The target is a RidA family protein from the Bacteroidota/Chlorobiota group.

Target sequence: MMNRQNISSGAVWEEVIGYSRAVRIGNVIEVAGTTAVDGDTVIGLGDAFEQTKFILSKIEKALQEAGANMADVVRTRMFVTDISNWEEIGRAHGEYFSTIKPVTSMLEVKALIQPELLIEIEVTAILST

Starting minibinder sequence: SAERLTDLELPVLYLSSRHEVADLERAGDGSSAVRRRIAELQDDAAQAKRVLKRRAKARGLKWTNPN

Every structure and outcome here comes from computational prediction, and none is measured in an assay.

## Trial 1: Asp23Arg and Arg59Ile

Together, Asp23Arg and Arg59Ile leave computed binding about level, so the starting sequence remains the working design. Position 23, in the binder's first helix, makes no lasting contact with either side chain. In the second helix, isoleucine cannot keep the salt bridge from Arg59 to target Glu15, which suggests that this charge pair contributes little.

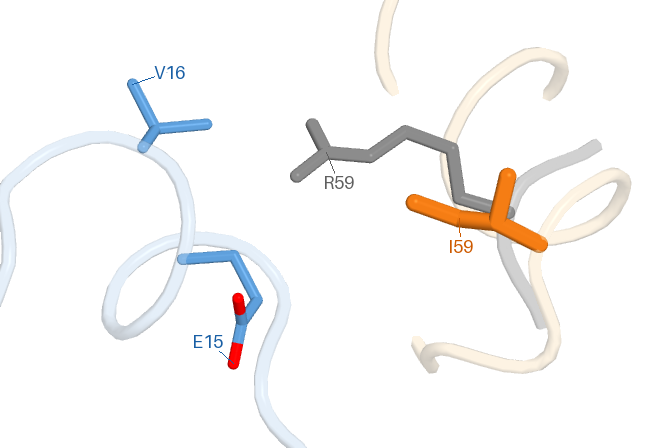
Arg59Ile near target Glu15 and Val16, with the old side chain in gray, the new one in orange and target residues in blue. The close-ups each come from a single predicted structure, whose polar contacts are dashed; the text counts only contacts that most of the models share.

## Trial 2: Tyr14Ile and Lys62Met

The pair Tyr14Ile and Lys62Met is predicted to weaken binding greatly and is dropped. Beforehand, Tyr14 in the binder's first helix only grazes target Gln114. Lys62, in the binder's C-terminal loop, hydrogen-bonds to the target backbone at Ser9, Gly10 and Val12. The variant cannot be placed reliably on the target, so neither substitution can be singled out.

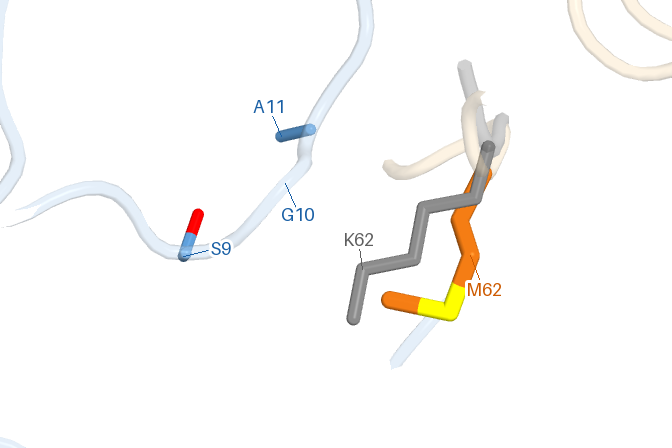
Lys62Met beside target Ser9, Gly10 and Ala11.

## Trial 3: Thr64Glu

Thr64Glu is computed to be neutral and is not kept. Either residue in this binder loop position lies against target Gly39 and hydrogen-bonds to target Trp13. That bond uses the binder's backbone, which probably explains why a different side chain is tolerated.

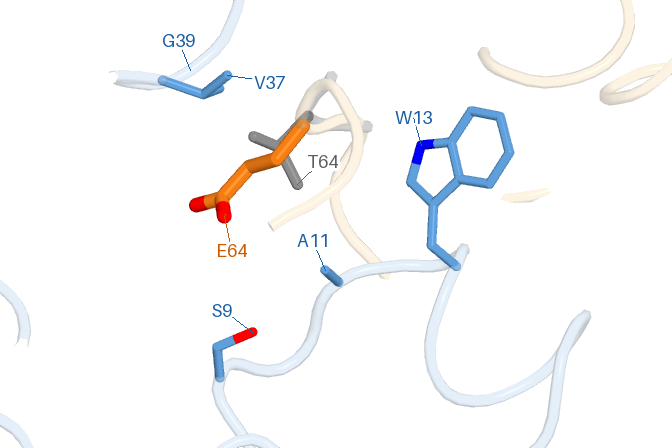
Thr64Glu with target Trp13, Val37 and Gly39.

## Trial 4: Arg18Ser and His19Tyr

With Arg18Ser and His19Tyr, computed binding goes down, and the working design stands. In the binder's first helix, Arg18 forms a salt bridge with target Glu116 and a hydrogen bond with Gln114, while His19 bonds to the target backbone at Leu112 and Ile113. Serine may be too short, and tyrosine too bulky, to reproduce this network. However, the variant's placement is uncertain, and the two effects cannot be separated.

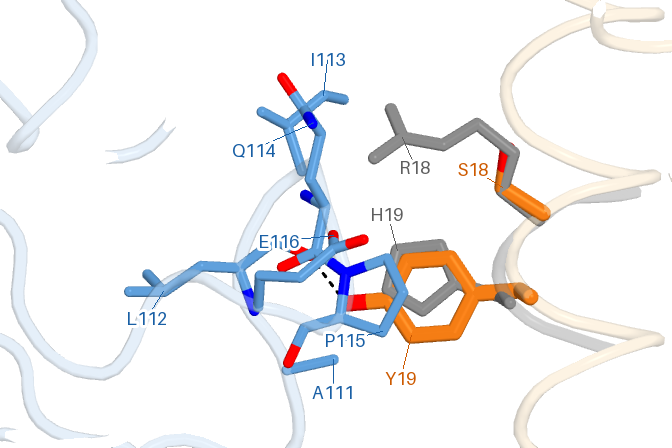
Arg18Ser and His19Tyr along the target segment from Ala111 to Glu116.

## Trial 5: Arg18Lys and Asn67Asp

Combining Arg18Lys with Asn67Asp makes no clear difference to predicted binding, and neither is retained. Lysine, also long and positive, preserves arginine's contacts with target Gln114, Pro115 and Glu116. At the binder's tip, Asp67 gives up a hydrogen bond to target Gly33, still bonds to Thr35, and gains contact with Val37 and a salt bridge to target Lys58. These exchanges may roughly cancel.

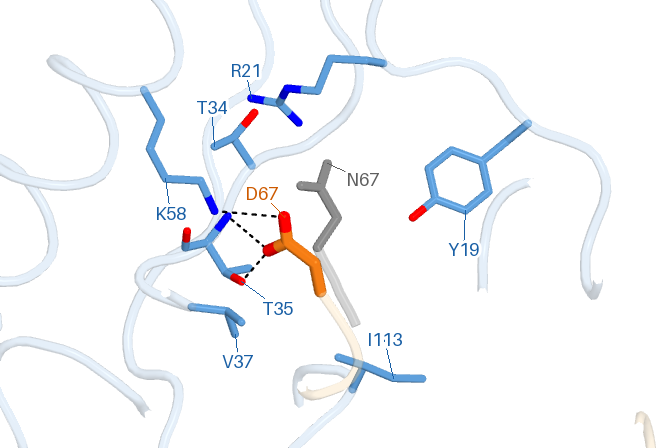
Asn67Asp among target Thr35, Val37 and Lys58.

## Trial 6: Pro11Met and Asn65Leu

Pro11Met and Asn65Leu are jointly computed to be favorable, and both enter the working design. In the binder's first helix, Pro11 touches only target Trp13, whereas the longer methionine also reaches Val16 and Ile17. In the binder's loop, Leu65 loses asparagine's hydrogen bond to the backbone of target Asp40, but stays against Val37, Asp40 and Gln114 and adds Thr41. Wider nonpolar contact is a plausible cause at both sites, though this trial cannot divide the credit.

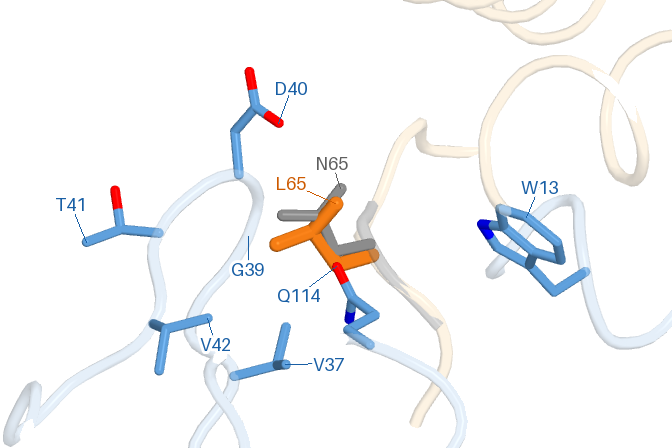
Asn65Leu with target Val37, Asp40, Thr41 and Gln114.

## Trial 7: Leu15Val

After Leu15Val, computed binding goes up, and the substitution is carried forward. Both side chains sit in the binder's first helix against target Trp13 and Ile113, and nearby binder His19 now also rests against Ile113. The smaller valine may let the helix settle more snugly. That same His19 contact appears in trials 1 and 3 without a benefit, so it is at most a partial explanation.

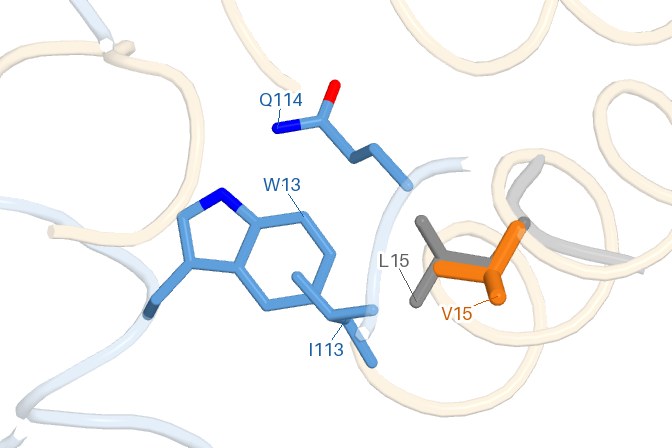
Leu15Val facing target Trp13, Ile113 and Gln114.

## Trial 8: Arg4Gln

Arg4Gln leaves predicted binding essentially unchanged and is set aside. Neither side chain, near the binder's N-terminus, holds a contact with the target, so the lost charge seems to matter little.

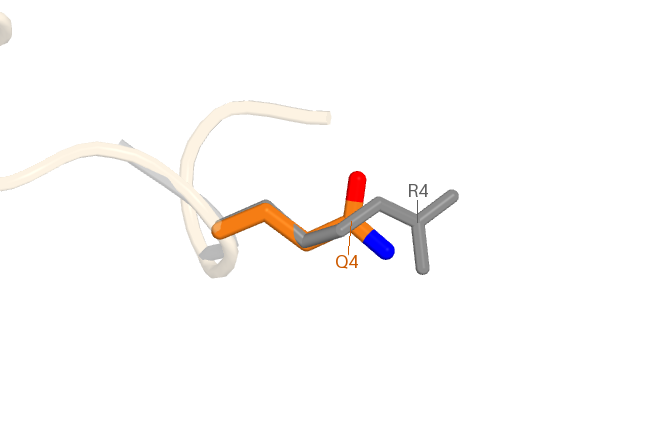
Arg4Gln, with no target residue close enough to draw.

## Trial 9: Leu8Tyr and Leu65Ala

With Leu8Tyr and Leu65Ala, computed binding holds steady, and the working design keeps both leucines. In the binder's first helix, Tyr8 retains leucine's contact with target Val16 and extends to Ile17. Binder Ala65 still touches target Val37 and Gln114 but loses Asp40 and the backbone hydrogen bond with Gly39. A gain at one site could mask a loss at the other, or both substitutions could be harmless.

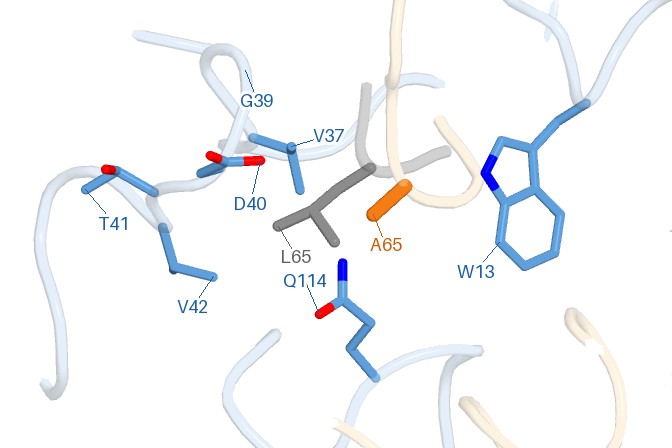
Leu65Ala near target Val37, Gly39, Asp40 and Gln114.

## Trial 10: Tyr14Phe

Tyr14Phe is predicted to strengthen binding and joins the working design. It removes a hydroxyl from an aromatic ring that only brushes target Gln114, before and after. Elsewhere some contacts disappear, including a salt bridge between binder Lys53 and target Asp40. A less polar ring may suit the neighborhood of target Trp13, but the contacts do not account for the gain.

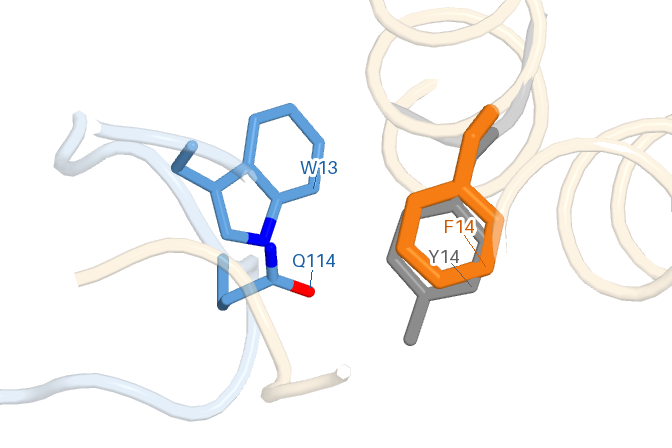
Tyr14Phe beside target Trp13 and Gln114.

## Trial 11: Arg18Met

Arg18Met is computed to be unfavorable, so arginine stays. Methionine still lies against target Pro115 but supplies neither the hydrogen bond to Gln114 nor the salt bridge to Glu116. Since lysine keeps both and is tolerated in trial 5, this position appears to need a positive charge as well as length.

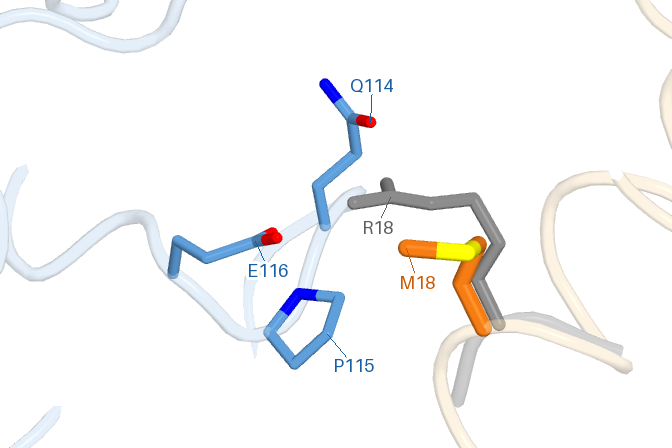
Arg18Met with target Gln114, Pro115 and Glu116.

## Trial 12: Trp63His

The loop substitution Trp63His is predicted to weaken binding and is discarded. Binder Trp63 leans on target Trp13 while hydrogen-bonding to Asp40. Histidine loses both interactions and instead engages target Ser9, Ala11, Val12 and Gly39, and the salt bridge from binder Lys49 to target Asp40 also goes. The larger indole ring seems to link the target's helix and loop in a way that histidine's new contacts cannot replace.

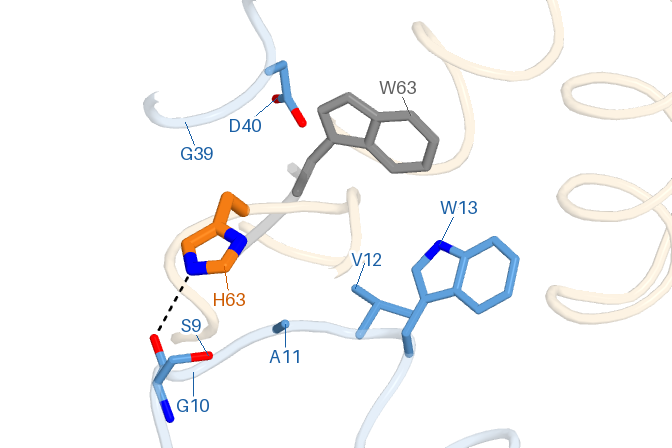
Trp63His amid target Ser9, Ala11, Val12, Trp13, Gly39 and Asp40.

## Trial 13: Lys62Gly

Lys62Gly has little effect on computed binding and is not adopted. Glycine loses the hydrogen bond to target Ser9 but keeps the backbone pairing with Gly10 and Val12, so the main chain seems to do the work here. Losing lysine alone is therefore an unlikely explanation for trial 2, where Ile14, Met62 or their combination could be responsible.

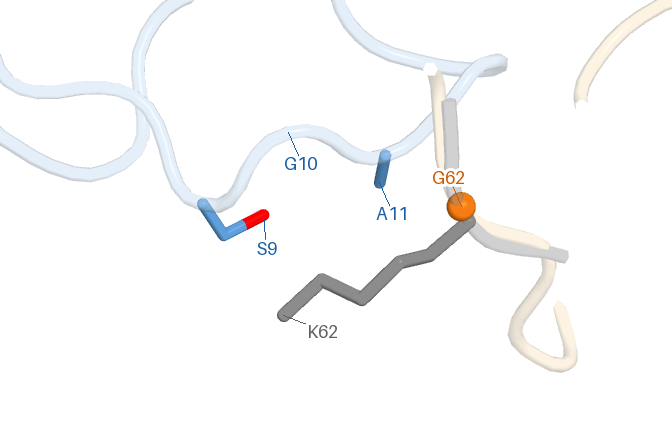
Lys62Gly next to target Ser9, Gly10 and Ala11.

## Trial 14: Leu65Asn

When Leu65Asn restores the starting residue, computed binding goes down, and leucine is retained. Asparagine keeps contact with target Val37 and the backbone bond with Gly39, and even adds a hydrogen bond to Gln114, but it no longer lies against Asp40 or Thr41. This reversal isolates one half of trial 6 and suggests that a nonpolar side chain is worth more here than an extra polar bond.

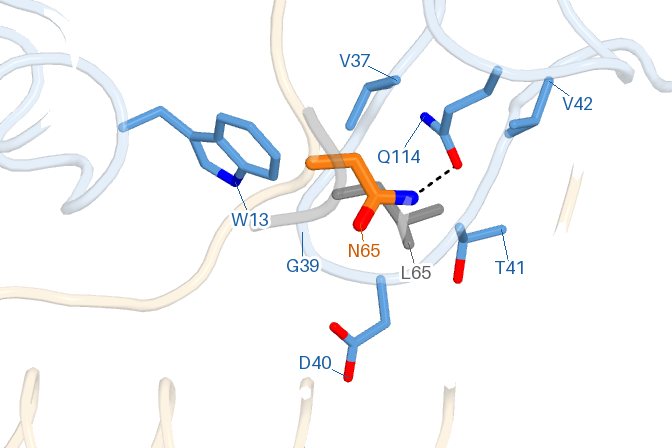
Leu65Asn among target Val37, Gly39, Asp40, Thr41 and Gln114.

## Trial 15: Val12Lys and Arg59Lys

The binder substitutions Val12Lys and Arg59Lys are together computed to be favorable, and both are kept. Position 12, in the first helix, has no persistent target contact before or after. In the second helix, Lys59 gives up arginine's marginal contact with target Glu15. Elsewhere, binder Met11 shifts from target Ile17 to target Val12, and binder Leu65 regains target Gln114. The effect may be indirect, and these contacts do not establish its cause.

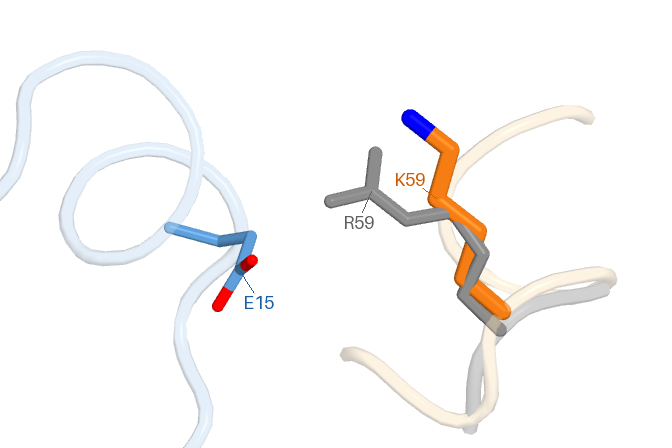
Arg59Lys near target Glu15.

## Trial 16: Arg4Gln

Tried on the updated working design, Arg4Gln is again computed to be neutral and is left out. As in trial 8, neither arginine nor glutamine engages the target in any lasting way.

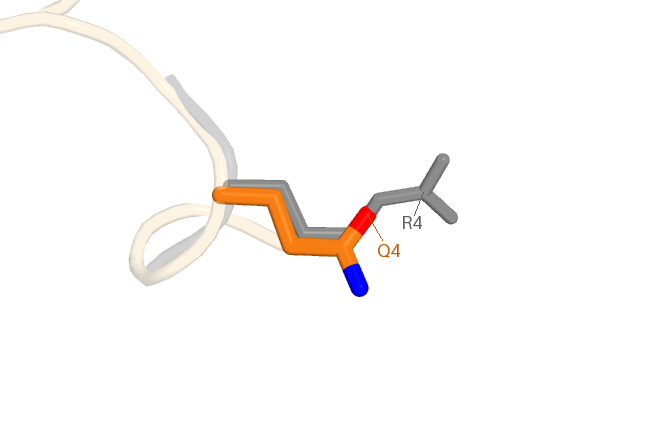
Arg4Gln, with no target residue within drawing range.

## The final design

The best design overall is the working design reached in trial 15. It carries Pro11Met, Val12Lys, Tyr14Phe, Leu15Val, Arg59Lys and Asn65Leu. Its predicted binding is far better than that of the starting minibinder, and its interface is modelled with confidence.

Final sequence: SAERLTDLELMKLFVSSRHEVADLERAGDGSSAVRRRIAELQDDAAQAKRVLKRRAKAKGLKWTLPN

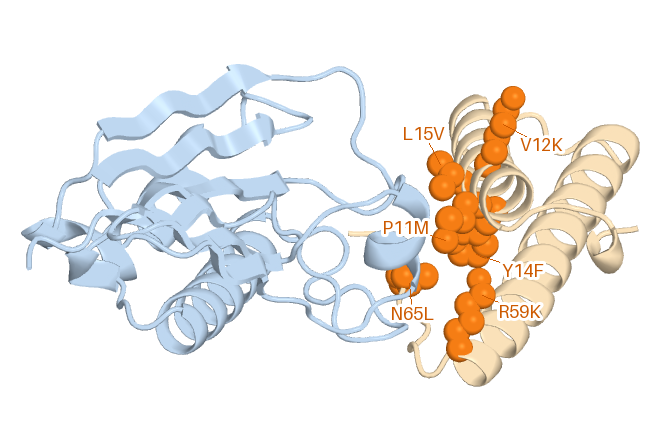
The whole final complex, with the target in pale blue, the binder in pale orange and the side chains that differ from the start as orange spheres.

## What this target wants from a binder

The predictions favor a first helix that presents nonpolar side chains to target Val12, Trp13, Val16 and Ile113. On the binder, valine is preferred to leucine at 15, and phenylalanine to tyrosine at 14, where the final ring touches target Trp13. Binder Met11 spreads across the target's helix, although its benefit is never tested alone. Further along, the predictions favor a long, positive side chain at binder position 18 to meet target Gln114 and Glu116. Its neighbor His19 bonds to the target backbone and is sensible to preserve.

The binder's C-terminal loop carries much of the remaining interface. Positions 62 and 64 hydrogen-bond through their backbone and tolerate glycine and glutamate, respectively. Side chains matter more at 63, where tryptophan spans target Trp13 and Asp40, and at 65, where leucine covers target Val37, Asp40 and Thr41. The binder lysines at 12 and 59 are favored as a pair, with no direct contact to explain why.

The predictions argue against binder Met18, His63 and Asn65, against Ser18 with Tyr19, and most strongly against Ile14 with Met62. They also caution against judging a substitution by its new hydrogen bonds: His63 and Asn65 each form new ones while giving up close side-chain packing, and computed binding goes down in both cases.